Designing a minibinder against GldC

A methionine on one strand of the gliding motility protein GldC, the target here, lies against a cluster of hydrophobic side chains from the starting minibinder. Nearby, the binder's third strand pairs with the target's first, backbone to backbone.

Target sequence: MKKSEIRFSIALDDQKVPEAISWQATDAGQDIHFAKAINISIWDRNADGTMKIDLWTKDMPTDAMKYFVVDTIGSMAETIITATSDQKMAAKMRALCQELTDYLEEQGQDDRPNL

Starting binder: SNLDPFKMSFREQLDELLKEYRRRAGEENITVEFPFIFPDDKGNKLTVIWRLKSEDELDIILRFEH

Nothing here is measured: every structure is predicted, and every effect is judged from the computed interface. Each mutant is made from and compared with the working design, the best so far, which changes only when a mutant ranks better. Residues belong to the binder unless marked as the target's.

1. Problem: F10, in the helix, rests on target P18 and L55, while V48, in the second strand, touches target M51. What does F10D/V48P do? Solution: It brings a large predicted loss. D10 trades its packing for a hydrogen bond to the backbone of target D54, and P48 shifts to target I42. Charge on a greasy patch and proline in a strand are both plausible causes.

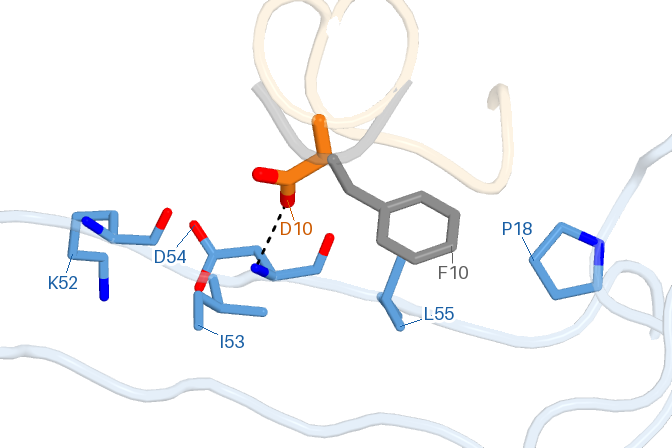
F10D near target P18, D54 and L55, with the old side chain gray, the new one orange and target residues blue. Only one of the repeated predictions is pictured each time, with dashes for its possible hydrogen bonds; the discussion ignores those that don't recur across predictions.

2. Problem: In the third strand, L58 lies against target I10, and I61 against target E5 and R7. How does L58M/I61N rank? Solution: Far worse. M58 keeps its backbone hydrogen bond but no longer packs on target I10, and N61 retains only target R7. Weaker side-chain packing along the paired strands probably explains it.

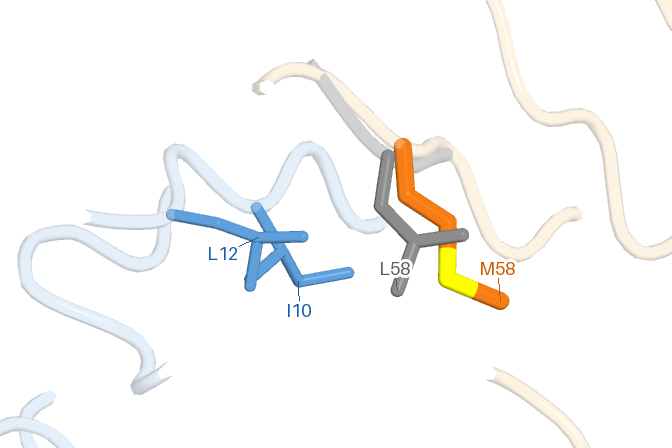
L58M beside target I10 and L12.

3. Problem: L62, farther along that strand, touches target F8. What follows from L58F/L62A, which also replaces the leucine on target I10? Solution: The mutant ranks worse. F58 reaches both I10 and L12 of the target, but A62 loses target F8. Any benefit from the ring seems insufficient to offset the shortened side chain.

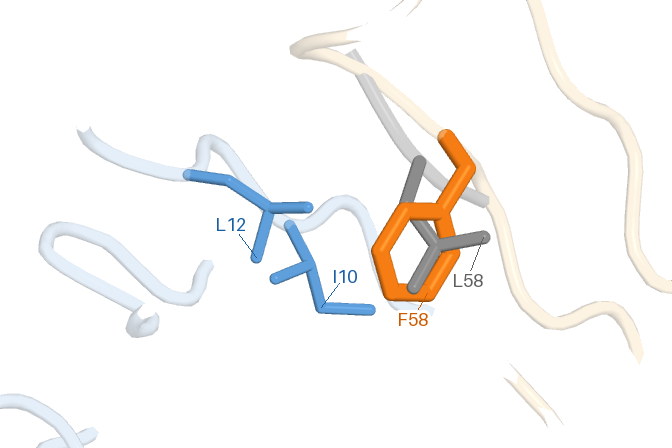
L58F with target I10 and L12.

4. Problem: I60, midway along the third strand, contacts target I10 and I53, and E65, near its end, meets target M1 and K3. What about I60T/E65I? Solution: The predicted loss is large, and the binder cannot be placed reliably. A polar threonine among hydrophobic neighbours is the likelier cause, though the mutations are not tested separately.

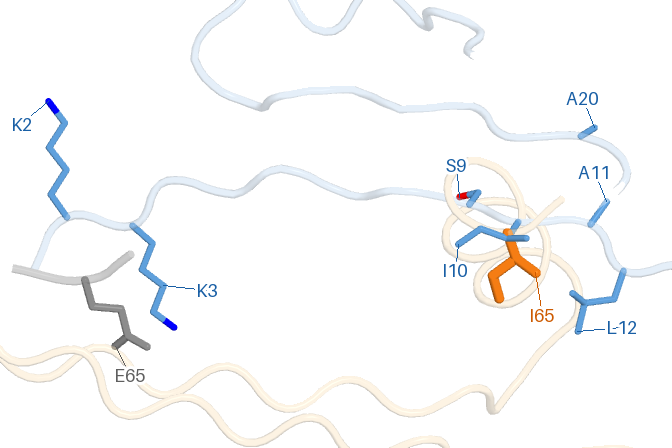
E65I laid onto the working design's pose, with target K2 and K3 among the residues drawn.

5. Problem: Loop residue F38 leans on target D44 and M51, and I61 spans target E5 and R7. How does F38Y/I61T fare? Solution: It ranks worse. Y38 keeps only target M51, and T61 only target E5. As with asparagine earlier, a polar residue at 61 covers less of the target's strand, which may contribute.

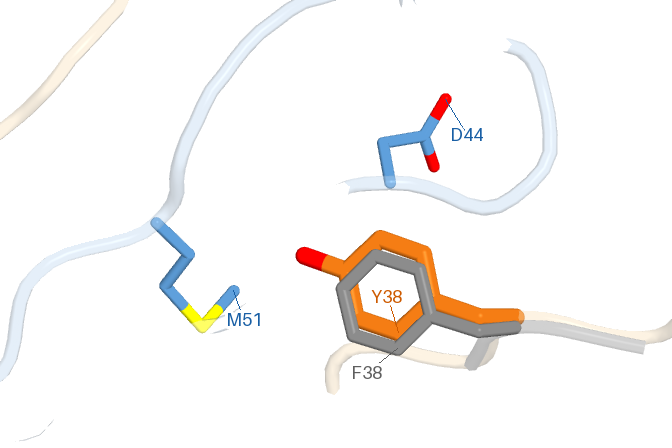
F38Y near target D44 and M51.

6. Problem: L46, in the second strand, touches target I42, while F64, in the third, pairs with the backbone of target S4. What comes of L46W/F64Q? Solution: A predicted loss results. W46 finds no lasting contact, and although Q64 stays paired, H66 loses its backbone bond to target K2. Tryptophan may fit poorly, or the strand's end may fray.

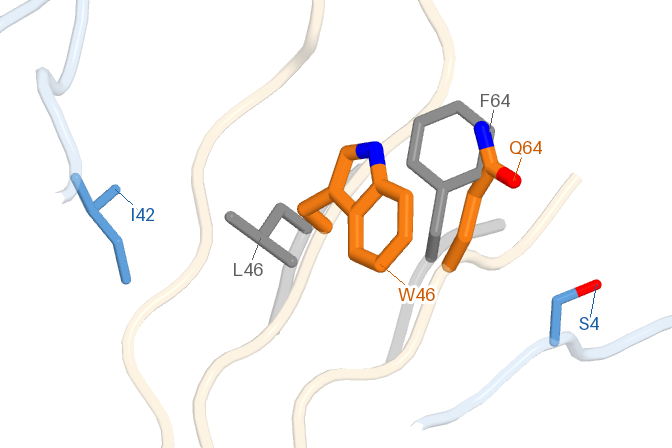
F64Q and L46W with target S4 and I42.

7. Problem: L58V/L62Y replaces the strand leucines that sit on target I10 and F8, respectively. Where does it rank? Solution: It ranks worse than the working design. V58 still touches target I10, and Y62 adds target I40 to F8, so the local contacts do not explain the drop. Elsewhere, R11 loses a hydrogen bond to the backbone of target K16.

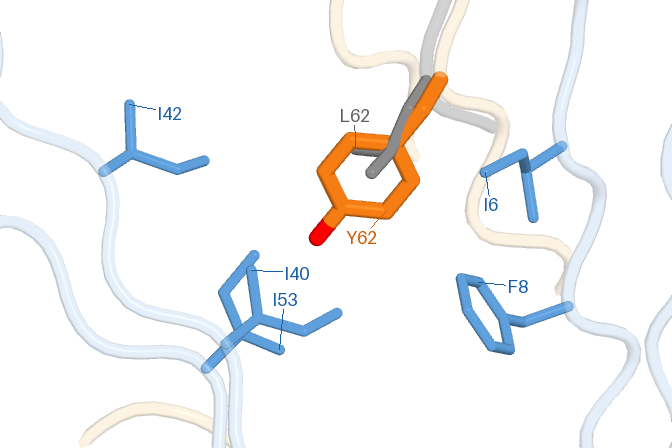
L62Y among target F8, I40 and I42.

8. Problem: Helix residue L18 lies along target K16, and L58 covers target I10. What is the effect of L18N/L58E? Solution: The mutant ranks far worse, with no trustworthy placement on the target. Both mutations remove hydrophobic surface, and burying glutamate against an isoleucine is likely to be especially costly.

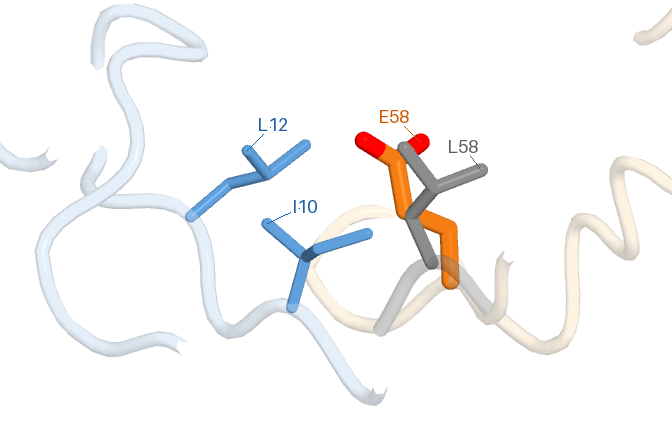
L58E near target I10 and L12.

9. Problem: Loop residue M8 only grazes target K52, while L14, in the helix, rests on target L12. What happens with M8W/L14W? Solution: The result is a predicted loss. W8 merely brushes target D54, and W14 adds target K16, but F6 comes away from target D44, T50 and M51. The bulky rings may displace the loop ahead of the helix.

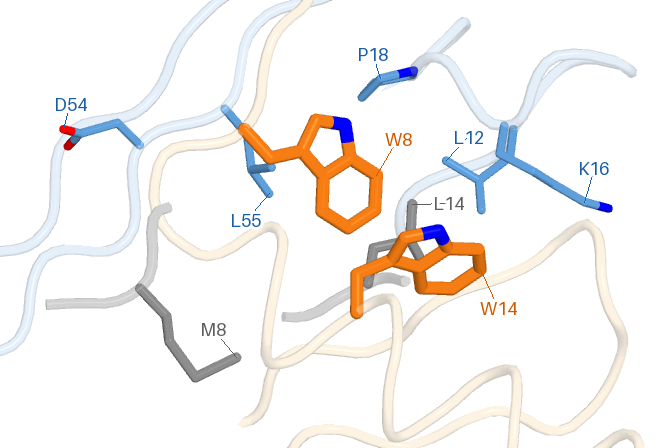
L14W and M8W with target L12, K16 and D54.

10. Problem: L58K/L62Y again alters the leucines facing target I10 and F8. How does it compare? Solution: It ranks far worse, and no dependable binding arrangement emerges. Mutant 7 has the same tyrosine and suffers less, so the extra loss traces to lysine in place of valine at 58. Charge probably suits this hydrophobic spot poorly.

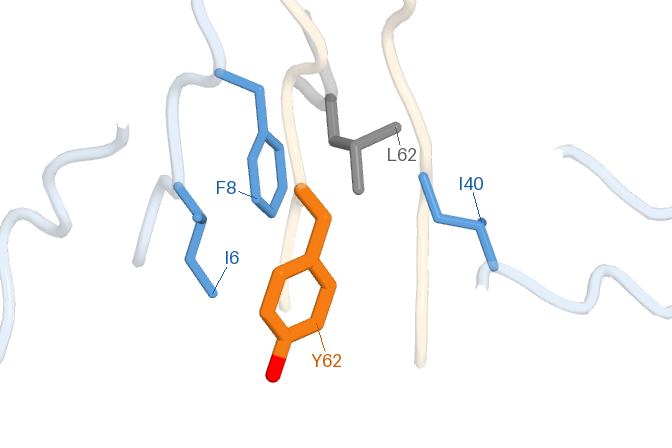
L62Y beside target I6, F8 and I40.

11. Problem: I37, in the first strand, has no regular target contact, and D56, in the loop before the third strand, bonds backbone to backbone with target L12. What does I37V/D56G do? Solution: It yields a predicted gain and becomes the working design. V37 stays off the interface, G56 keeps the bond, and D41 replaces D40 in packing on target R45. Glycine may ease the turn, but neither mutation can be credited alone.

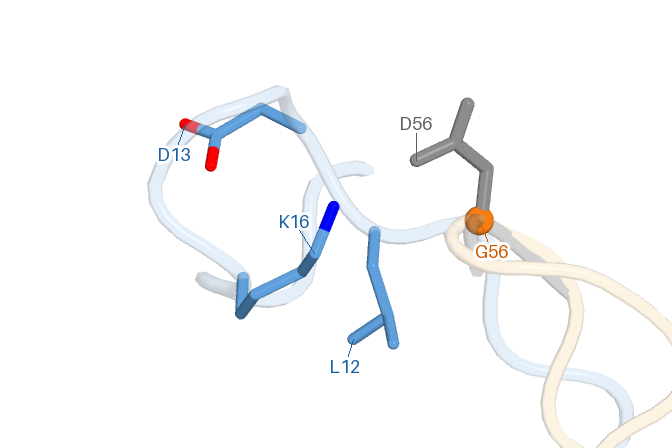
D56G near target L12, D13 and K16.

12. Problem: Loop residue D41 forms a salt bridge with target R45, and L58 still sits on target I10. How does D41V/L58D fare? Solution: A large predicted loss follows, leaving the binder's position uncertain. The missing salt bridge may matter, but the result matches those with glutamate and lysine at 58, again suggesting that charge is unwelcome there.

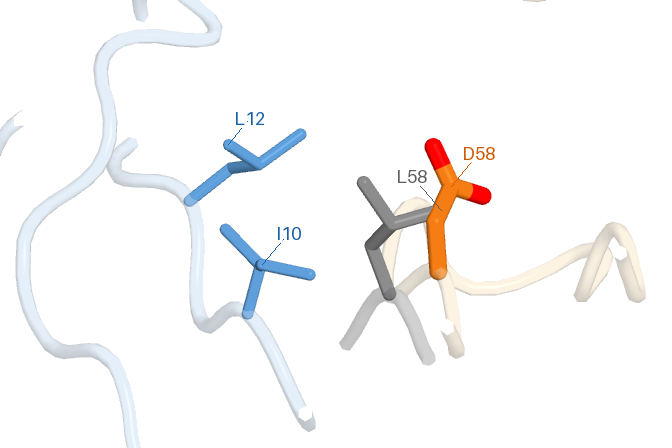
L58D with target I10 and L12.

13. Problem: F36, in the first strand, now just brushes target M51, while D59, in the third, touches target R7 and hydrogen-bonds to target S9. What about F36Y/D59G? Solution: The ranking is essentially unchanged, so the working design stays. Y36 settles on target M51 and G59 gives up the aspartate's contacts, while I60 gains target F8 and F64 gains target I6. Added packing may balance the lost hydrogen bond.

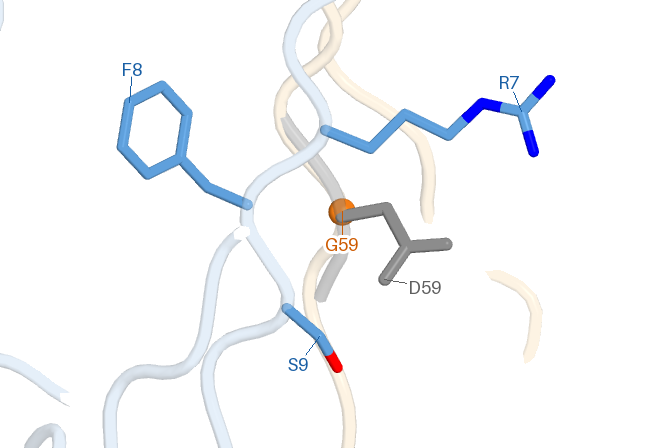
D59G across from target R7, F8 and S9.

14. Problem: F36H/E55M changes the ring at the edge of target M51 and a loop glutamate that forms a salt bridge with target K16. Where does it land? Solution: It ranks about level and is not kept. H36 packs on target M51, while M55 retains the backbone bond and packing with target K16. That salt bridge appears dispensable, although a new one between D59 and target R7 may compensate.

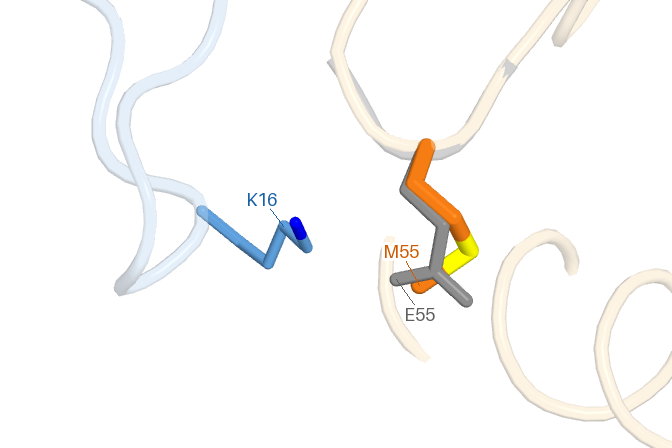
E55M beside target K16.

15. Problem: F10 covers target P18 and L55, and F36 lightly meets target M51. What follows from F10K/F36V? Solution: This mutant ranks far worse. K10 only skims target K52 and D54, and V36 makes no persistent contact. Together with mutant 1, this suggests that position 10 needs a hydrophobic side chain, though losing the ring at 36 may add to the cost.

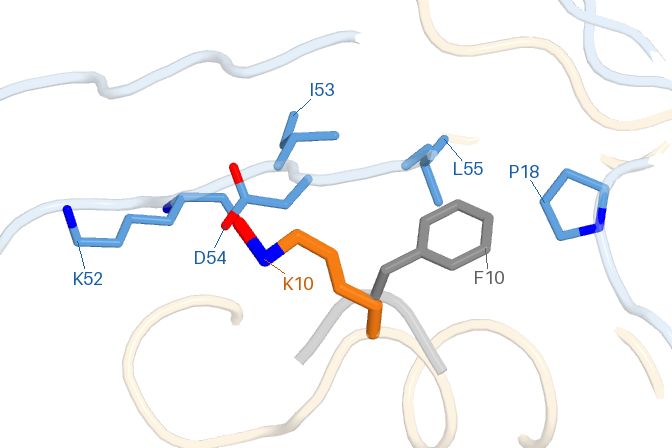
F10K near target P18, K52, D54 and L55.

16. Problem: Helix residue Q13 scarcely reaches target M51, and loop residue A25 has no stable target contact. What is the effect of Q13I/A25G? Solution: The mutant ranks better and becomes the working design, retaining I37V/D56G. Neither new residue steadily touches the target, but F34 now meets target M51 and F36 packs on target I42 and D44, while F38 loses its contacts. The predicted gain may come indirectly, through a shift in the binder's sheet.

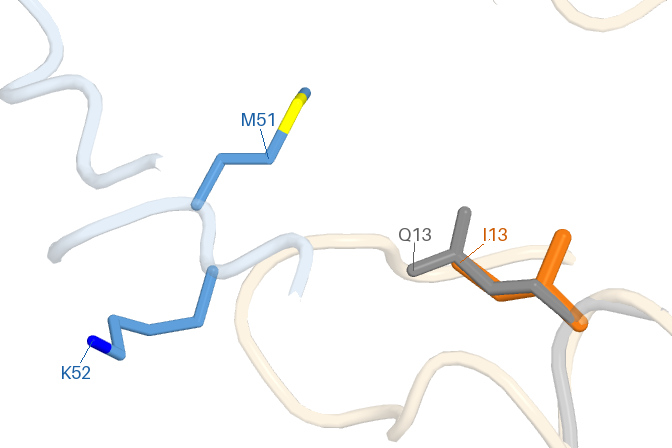
Q13I with target M51 and K52.

17. Problem: L14 rests on target L12, and R63, in the third strand, lies against target E5 and the like-charged K3. How does L14Y/R63Y rank? Solution: Worse. Y63 keeps only target E5, and Y14 extends to target K16, while F34 loses target M51 and F36 loses target I42. As with tryptophan, a large ring at 14 may disturb packing elsewhere.

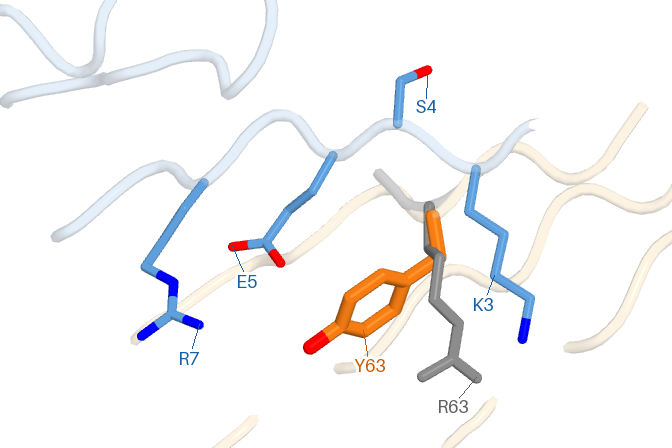
R63Y near target K3, E5 and R7.

18. Problem: F36 now touches target I42, D44 and M51, and R63 meets target K3 and E5. What comes of F36W/R63K? Solution: There is no clear predicted gain or loss, and the working design stands. W36 leaves the interface, but F38 returns to target D44 and M51, and K63 keeps target E5. The neighbouring aromatics seem able to stand in for each other.

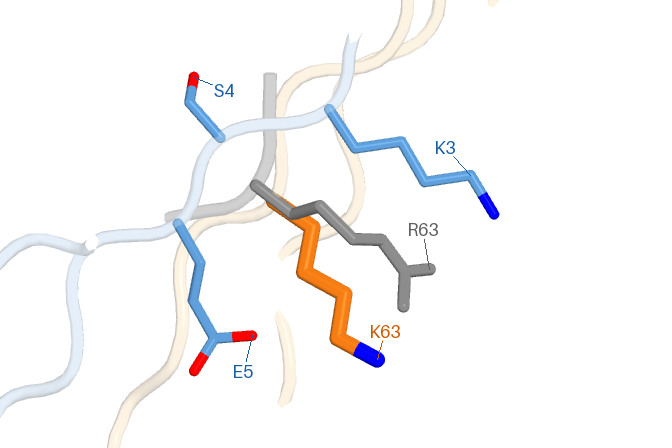
R63K with target K3, S4 and E5.

The best design overall is mutant 16, which carries Q13I/A25G/I37V/D56G, ranks better than the start and has a confidently predicted interface.

Its sequence: SNLDPFKMSFREILDELLKEYRRRGGEENITVEFPFVFPDDKGNKLTVIWRLKSEGELDIILRFEH

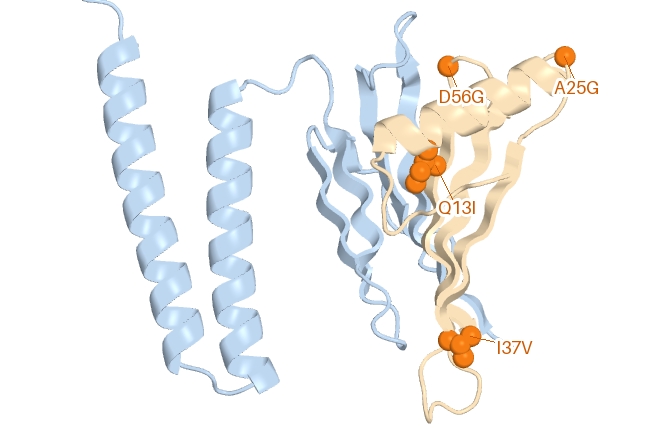
The whole final complex, with the target pale blue, the binder pale orange and side chains that differ from the start as orange spheres.

The predictions favor a binder that pairs its backbone with the target from K2 to L12 and lays hydrophobic side chains alongside: L58 on target I10, I60 on target I10 and I53, and L62 on target F8. I61 covers target E5 and R7. From the helix, they favor F10 on target P18 and L55, and a modestly sized L14 on target L12. Around target M51 and I42, F6, L46, V48 and a ring at 36 or 38 supply further packing, with some freedom in which ring does the work.

The computed rankings argue most strongly against charge at 58 or 10. Polar residues at 60 or 61, large rings at 14 or 46, and proline at 48 also accompany predicted losses, although each comes with a second mutation. Positions 55 and 59 look more forgiving, and lysine appears acceptable at 63. Both predicted gains leave the central hydrophobic residues intact and change positions at or beyond the edge of the interface.